User: The target is the aldehyde dehydrogenase PaaZ from Actinomycetes, possibly just one domain of it.

Target sequence: MTEKSVREFAELTWDRHPLHLDPAYAAQTRFGGQIAHGALMLSLLLGLVKLDPRYVQCFYGLDDLKFRVPTYFGDIVRASSEVTEVRPRPDGQTAVVTCRGELKNQDDTTVLTGLFSFLVGGESTPASQAN

Starting nanobody, numbered sequentially like the target: QVQLVESGGALVQPGGSLRLSCAASGFTFDNYVTRWYRQAPGKEREWVAGINSKTGVTSYEDSVKGRFTISRDDARNTVYLQMNSLKPEDTAVYYCAAIIYDLDEGFGATRYWGQGTQVTVSS

Here is the predicted structure of the unmutated complex.
């Protein structure tokens, strides 16, 4: 996680809270320094999971999102996910897949967890099924 | 009160070795990490290495991999940084930091710093 990424995310989203952008302000908080936006860390998890465009139609929902620990500048993160539920839809062609997602830092400490749901199947797999 | 005391900084020749210590006191948490940072003159403080007290997992910044080893002595509540094959660019004030996670109130972490110890690598 870099200062540049945090500043770019603040410019993109207009979330300019001094906890992320002002070192003097952040140093006086319980965190003892600037931290990345929670929403930036969530977005990084989704990007690192690398959703398969052949099957995933869209990001469907998110439940039980918990931010466990902050991410400081210079921290390195990695993502993992595990399918926990598949709920077929009444159309018989699509399903909602729920995954338990986790982001960990370089200290092997969990940064965030959540239940991520995706709509899969149907129109997103037309050509690949012909084989 | 949480206290971190670094020791072991010295002047060494290039290629030499040095072991830094970070003695921790004033807390009994089992879910925390200890990190070493360094700050060279005119540069920002940078992360060097870390060890997770709960899992024992270690991690290193790329420029020190294979040369530095972080370890923990549970009995003495002390974290060590063994620095081998030292180079002039390793010259810095080295800081120990502890990040204590308190999840009872949801999202919680507190970072504590030591006072630093000077490492100088020169001929």
């Amino acid at each position: 996680m870099t200062e540049k990424s945090v500043r770019e995310f603040a410019e993109l989203t207009w979330d300019r809270h001094p906890l992320h952008l002002d070192p003097a302000y952040a140093a006086q908080t319980r965190f003892g320094g600037q931290i990345a936006h929670g929403a930036l860390m969530l977005s990084l998890l989704l990007g690192l999971v690398k959703l398969d465009p052949r099957y995933v139609q869209c990001f469907y929902g998110l439940d039980d999102l918990k931010f466990r620990v902050p991410t400081y500048f210079g921290d390195i993160v990695r993502a993992s996910s595990e399918v926990t539920e598949v709920r077929p839809r009444p159309d018989g062609q699509t399903a909602v897949v729920t995954c338990r997602g986790e982001l960990k830092n370089q200290d092997d400490t969990t940064v965030l967890t959540g239940l991520f749901s995706f709509l899969v199947g149907g129109e997103s797999t037309p050509a690949s099924q012909a084989n | 009160q949480v206290q971190l005391v670094e020791s072991g900084g010295a002047l060494v020749q290039p290629g030499g070795s040095l072991r830094l210590s970070c003695a921790a006191s004033g807390f009994t948490f089992d879910n925390y990490v200890t990190r070493w940072y360094r700050q060279a003159p005119g540069k920002e403080r940078e992360w060097v290495a870390g060890i997770n007290s709960k899992t024992g997992v270690t991690s290193y910044e790329d420029s020190v991999k294979g040369r530095f080893t972080i370890s923990r002595d549970d009995a003495r509540n002390t974290v060590y940084l063994q620095m081998n094959s030292l180079k002039p660019e390793d010259t810095a004030v080295y800081y120990c930091a502890a990040i204590i996670y308190d999840l009872d109130e949801g999202f919680g972490a507190t970072r504590y710093w030591g006072q630093g110890t000077q490492v100088t690598v020169s001929s």

Model: All structures and binding effects here are predictions rather than measurements, and they may be mistaken.

User: What does R35Y do in the binder's CDR1?

Model: Predicted affinity is lower, so the parent sequence stays. Arg35 forms salt bridges with the target's Asp75 and Asp107, whereas the tyrosine mutant cannot be placed reliably on the target. A neutral ring is probably a poor substitute for a positive charge between two carboxylates.

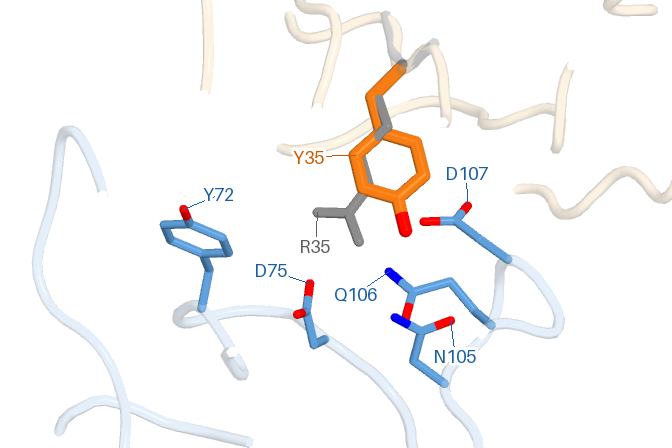
R35Y laid onto the parent's pose near target Asp75 and Asp107, with the old side chain gray, the new one orange and target residues blue. Here and below, any dashes link polar atoms that lie close in one sampled model; a bond that most other predictions lack is treated as absent in the text.

User: What about F107M in CDR3?

Model: The modelled interface improves, and this mutant becomes the parent sequence. Phe107 rests against a hydrophobic target patch of Phe31, Ile35, Phe67, Val69 and Pro70. Met107 keeps all of these but Ile35, and its backbone hydrogen-bonds to target Arg30 and to the backbone of Phe67. The flexible side chain may let the loop settle where those bonds can form.

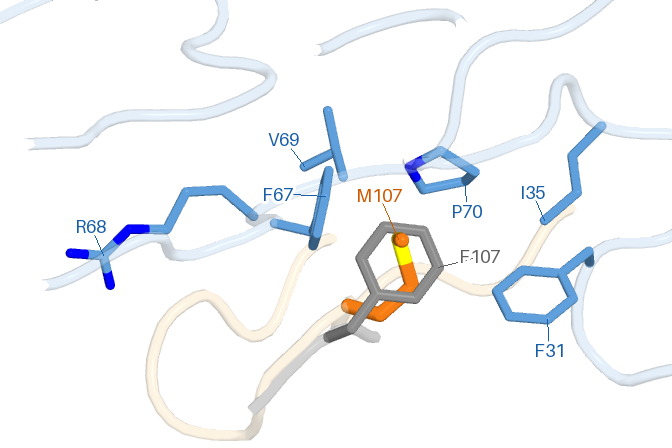
F107M beside target Phe31, Ile35, Phe67, Val69 and Pro70.

User: How does V57Y/T110D fare?

Model: It is predicted to diminish binding greatly and is dropped. In the parent sequence, Val57 in CDR2 touches target Asp108, and Thr110 in CDR3 touches target Arg30. The mutant has no dependable pose, so contacts do not explain the loss, and neither mutation can be singled out.

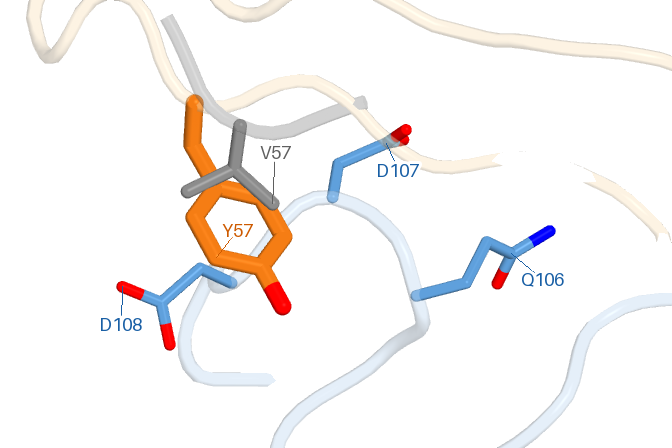
The V57Y mutation near target Gln106, Asp107 and Asp108.

User: And R35Y/M107Y?

Model: Predicted affinity is far lower, and neither mutation is kept. The binding arrangement becomes uncertain. Giving up Arg35 and its salt bridges is already unfavorable alone. Tyr107 might add to the cost by bringing a hydroxyl to the hydrophobic patch, but no mutant isolates it.

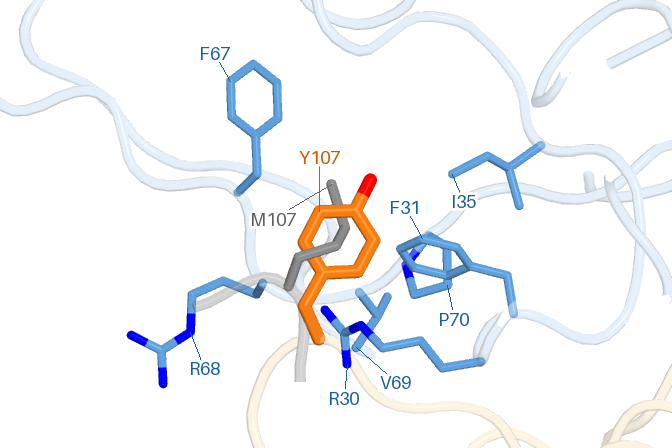
The M107Y mutation among target Arg30, Phe31, Phe67, Val69 and Pro70.

User: What happens with T110R/R111I in CDR3?

Model: The modelled interface improves greatly, and both mutations join the parent sequence. Where Thr110 simply leans on target Arg30, Arg110 hydrogen-bonds to the backbone of Thr29 and Arg30, a role that suits a long hydrogen-bond donor. Ile111 retains Arg111's packing against target Gly32 and Tyr72, gives up the hydrogen bond to Gly32, and switches backbone partner from Arg30 to Phe31.

The binder also seems to shift. Its framework Tyr37 gains contacts with target Gly74 and Asp75, and its Glu44 with Thr2, while its Asn52, Val57 and Ser59 in CDR2 lose contacts. The credit belongs to the pair, since they arrive together.

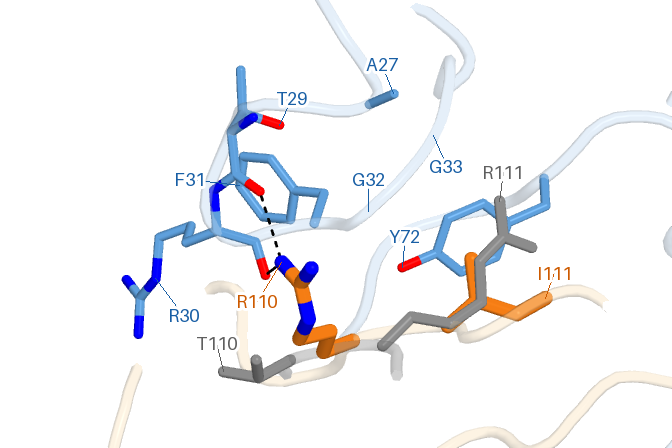
T110R/R111I alongside target Thr29, Arg30, Phe31, Gly32 and Tyr72.

User: What does I111M do?

Model: Predicted affinity is much lower, so Ile111 stays. Met111 preserves the backbone bond to target Phe31 and the contact with Tyr72, but no longer lies against Gly32. Binder Tyr37 trades its bond to target Asp75 for one to the Phe73 backbone, and binder Glu44 lets go of Thr2 and Glu3. Compact, branched isoleucine may seat the binder in a way that the longer methionine cannot.

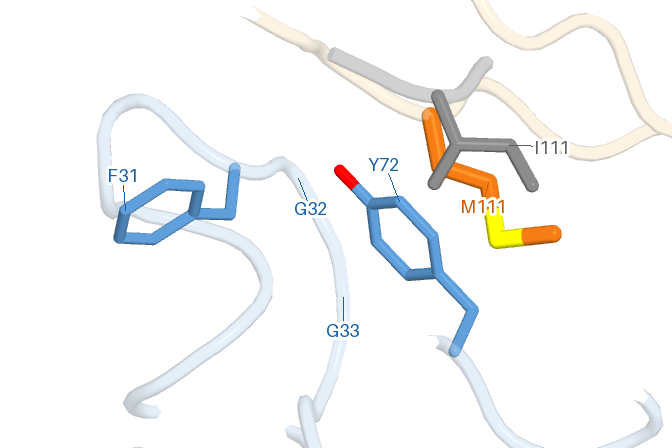
I111M next to target Phe31, Gly32, Gly33 and Tyr72.

User: How about N52R in CDR2?

Model: Predicted affinity is about the same, and the parent sequence is retained. Asn52 has no persistent target contact at this stage, while Arg52 reaches the backbone of target Asp107. That hydrogen bond may only just repay the cost of immobilizing a long side chain.

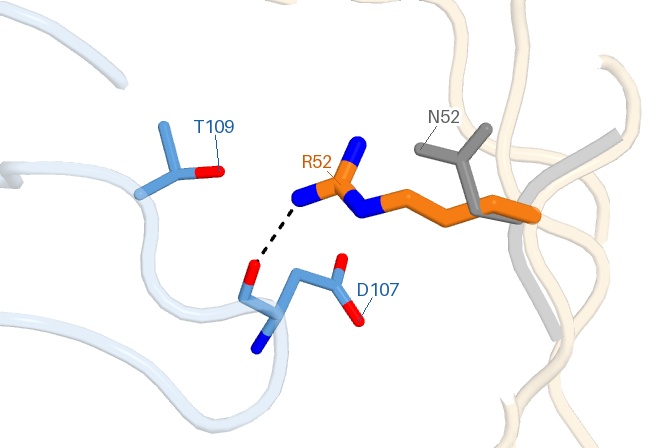
N52R near target Asp107 and Thr109.

User: And A109G in CDR3?

Model: The modelled interface is about as good as before, and Ala109 remains. Its methyl group sits against target Pro70, whereas glycine only grazes Arg30, Phe31, Pro70 and Tyr72. The methyl contact apparently contributes little.

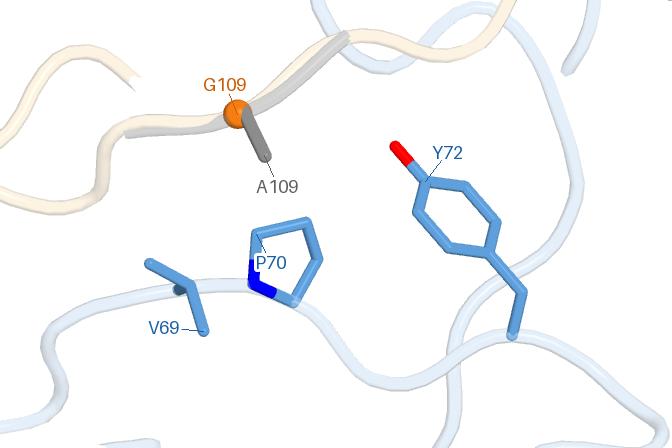
A109G beside target Val69, Pro70 and Tyr72.

User: What comes of Y101P/I111L?

Model: The pair is predicted to diminish binding sharply and is discarded. Tyr101 in CDR3 lies against target Val69, Asp107 and Thr109 and hydrogen-bonds to Asn105 and Asp107. Proline has neither its aromatic ring nor its hydroxyl, and leucine changes the shape facing target Gly32 and Tyr72. Either could matter, and the mutant gives no trustworthy pose to inspect.

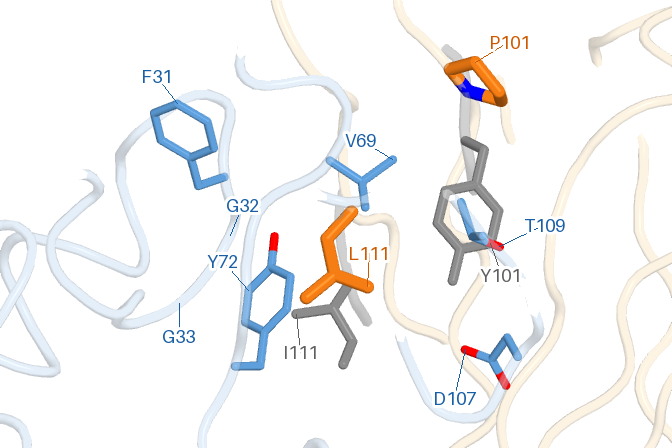
Y101P/I111L with target Gly32, Val69, Tyr72, Asp107 and Thr109.

User: What about E105G?

Model: Predicted affinity hardly moves, so Glu105 stays. Neither glutamate nor glycine holds a stable target contact at this CDR3 position in the current background, which fits the neutral result.

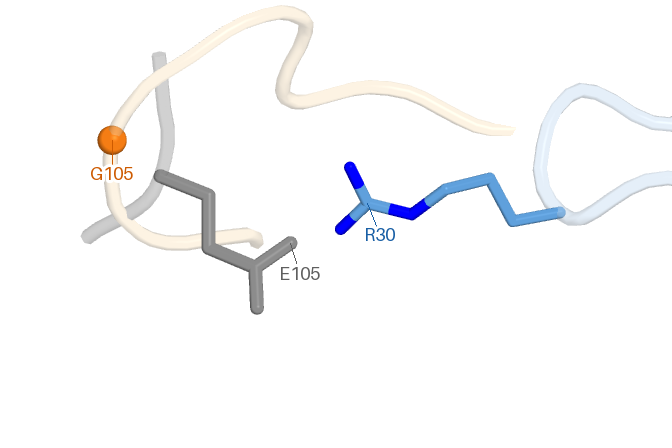
E105G near target Arg30.

User: How does G106Y/A109L turn out?

Model: The modelled interface deteriorates severely, leaving the parent sequence as it is. Gly106 brushes target Arg68, and Tyr106 finds no lasting partner. Leu109 adds target Val69 to alanine's contact with Pro70, but binder Tyr101 loses Val69 and its hydrogen bonds to Asn105 and Asp107. Added bulk at either position may push Tyr101 out of place.

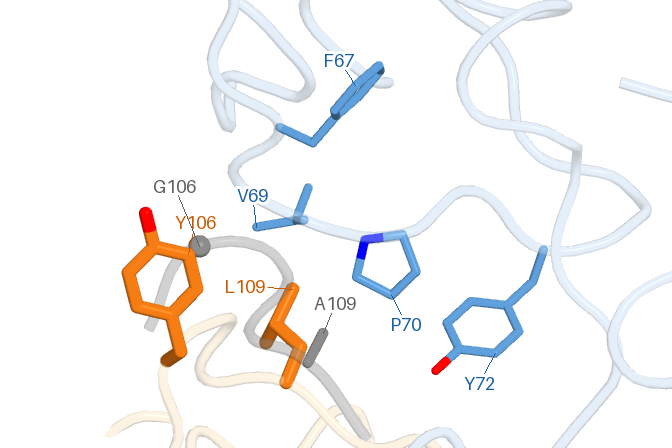
G106Y/A109L by target Phe67, Val69, Pro70 and Tyr72.

User: And A109F alone?

Model: Predicted affinity is far lower, and the mutation is not kept. Phe109 reaches target Phe31 and Val69 as well as Pro70, and binder Trp113 gains contacts with Gly32 and Tyr72. However, binder Ile99 leaves target Tyr72, and binder Tyr101 loses its bond to Asn105 and its packing against Asp107. A large residue here seems to make its contacts at its neighbors' expense, consistent with glycine being tolerated.

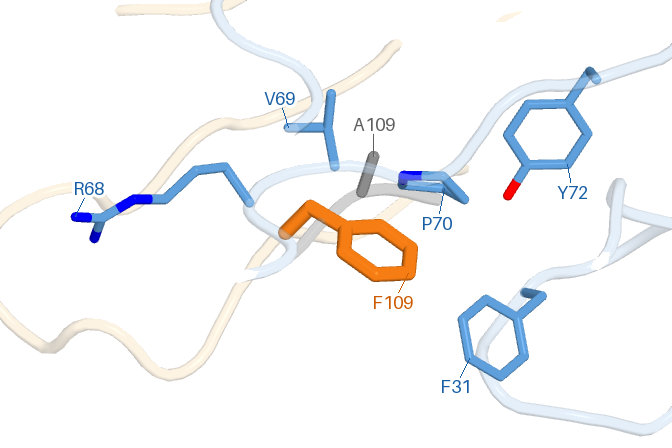
A109F among target Phe31, Arg68, Val69, Pro70 and Tyr72.

User: What does the reversal M107F do now?

Model: Predicted affinity is essentially unchanged, and Met107 is carried on. In this background, methionine touches target Phe31 and Phe67, while phenylalanine touches Phe67 and Arg68. Methionine's earlier advantage may therefore depend on the surrounding loop, which now carries Arg110 and Ile111.

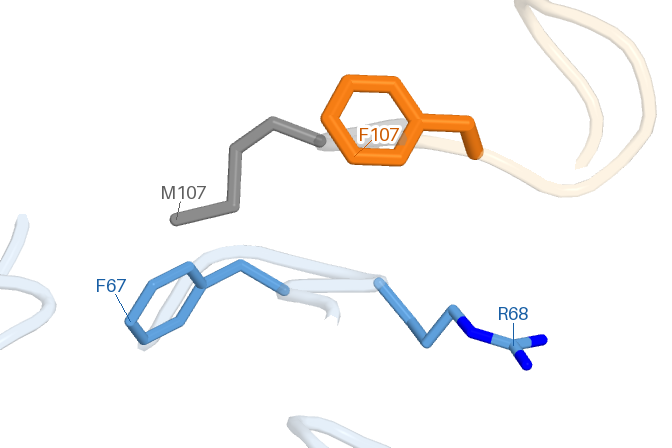
M107F near target Phe67 and Arg68, with the parent binder laid onto the mutant's pose.

User: What is the effect of Y101N/R110W?

Model: It is predicted to diminish binding heavily, so both parent residues remain. No convincing pose emerges. Asparagine is probably too short to replace Tyr101's packing and hydrogen bonds, and tryptophan lacks the guanidinium group through which Arg110 engages the backbone of target Thr29 and Arg30. Their separate costs are unknown.

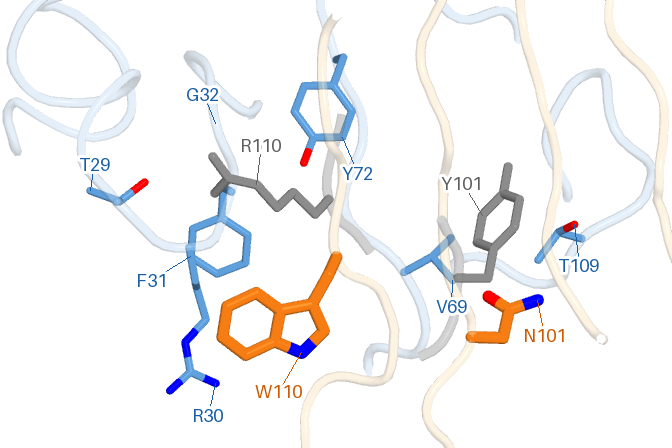
Y101N/R110W with target Thr29, Arg30, Val69 and Thr109.

User: How about G106P?

Model: This mutation is predicted to boost binding, and it enters the parent sequence. Gly106 only skims target Arg68, whereas the backbone of Pro106 accepts a hydrogen bond from target Arg30. Next door, binder Met107 gains a backbone bond with Arg68. Proline restricts backbone rotation and may hold CDR3 in a shape that suits these bonds.

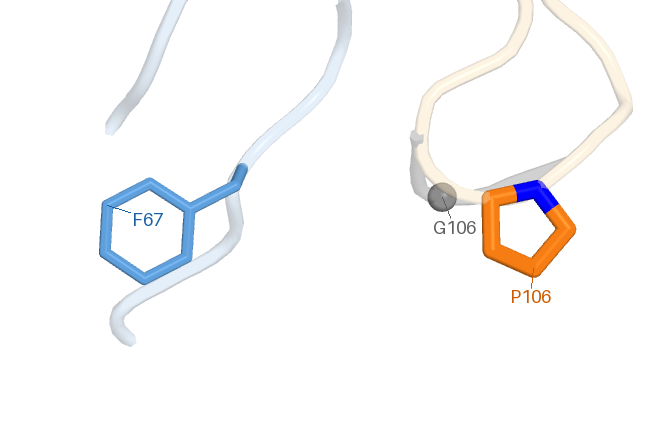
G106P near target Phe67.

User: And I111P?

Model: The modelled interface deteriorates, so Ile111 is retained. Pro111 lies against target Phe31 and Tyr72 but loses isoleucine's contact with Gly32 and its backbone bond to Phe31. Proline has no amide hydrogen to donate, which plausibly explains the missing bond.

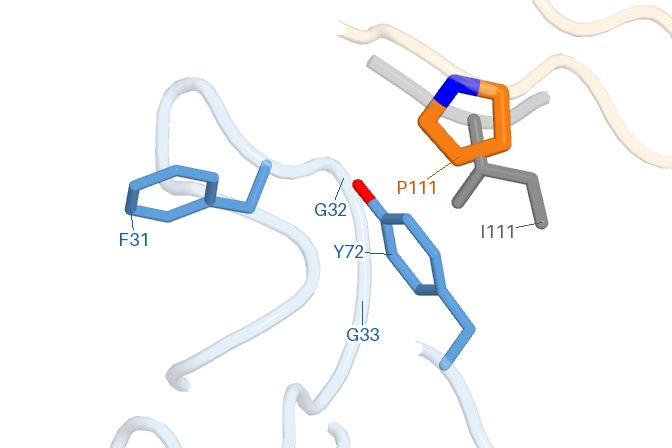
I111P beside target Phe31, Gly32, Gly33 and Tyr72.

User: What happens with I111W?

Model: Predicted affinity is much lower, and the parent sequence stands. Trp111 keeps only target Tyr72, losing Gly32 and the backbone bond to Phe31. Binder Asn52 regains its bond to target Asp107, but binder Tyr37 parts from Gly74 and Asp75, and binder Glu44 from Thr2. As with methionine, a larger side chain appears to unseat the framework contacts.

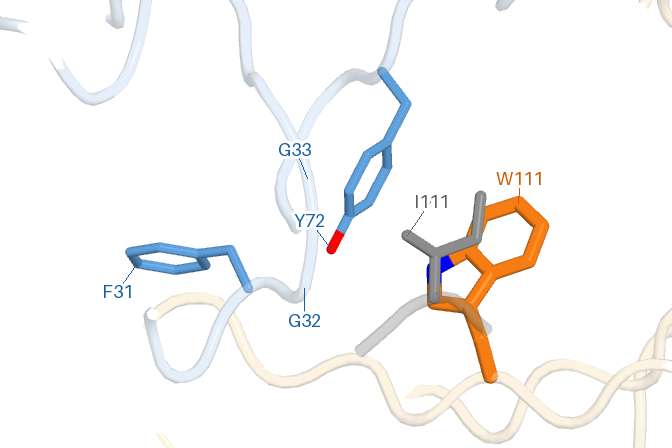
I111W next to target Phe31, Gly32, Gly33 and Tyr72.

User: Which design is best overall?

Model: It is the G106P/F107M/T110R/R111I mutant, with a confidently modelled interface and far higher predicted affinity than the starting nanobody.

Its sequence is: QVQLVESGGALVQPGGSLRLSCAASGFTFDNYVTRWYRQAPGKEREWVAGINSKTGVTSYEDSVKGRFTISRDDARNTVYLQMNSLKPEDTAVYYCAAIIYDLDEPMGARIYWGQGTQVTVSS

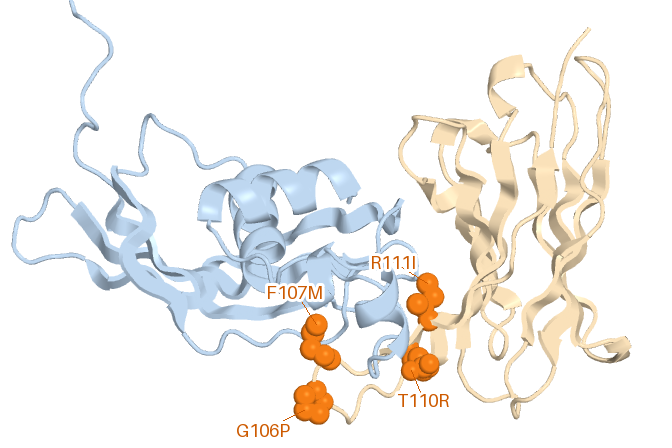
The whole final complex, with the target pale blue, the binder pale orange and the side chains that differ from the start as orange spheres.

User: What does this target want from a binder?

Model: The predictions favor a positive charge at binder position 35, facing target Asp75 and Asp107, and a tyrosine at 101 that both packs and hydrogen-bonds, although Tyr101 is only ever changed alongside another residue. The framework contributes too, with Tyr37, Arg45 and Trp47 gathered around target Gly74, and Glu44 at the target's N-terminus.

Much of CDR3 works by pairing with the target's backbone. The favored loop has proline at 106, a hydrophobic methionine or phenylalanine at 107, a small residue at 109, and arginine at 110 together with isoleucine at 111. Binder positions 52 and 105 tolerate the mutations tried, though Glu105 forms a salt bridge with target Arg30 in the final design and may matter more there.

The predictions argue against removing the charge at 35, adding bulk at 109, or replacing Ile111 with methionine, tryptophan or proline. Extra local contacts seem to be a poor trade when they disturb Tyr101 or the framework.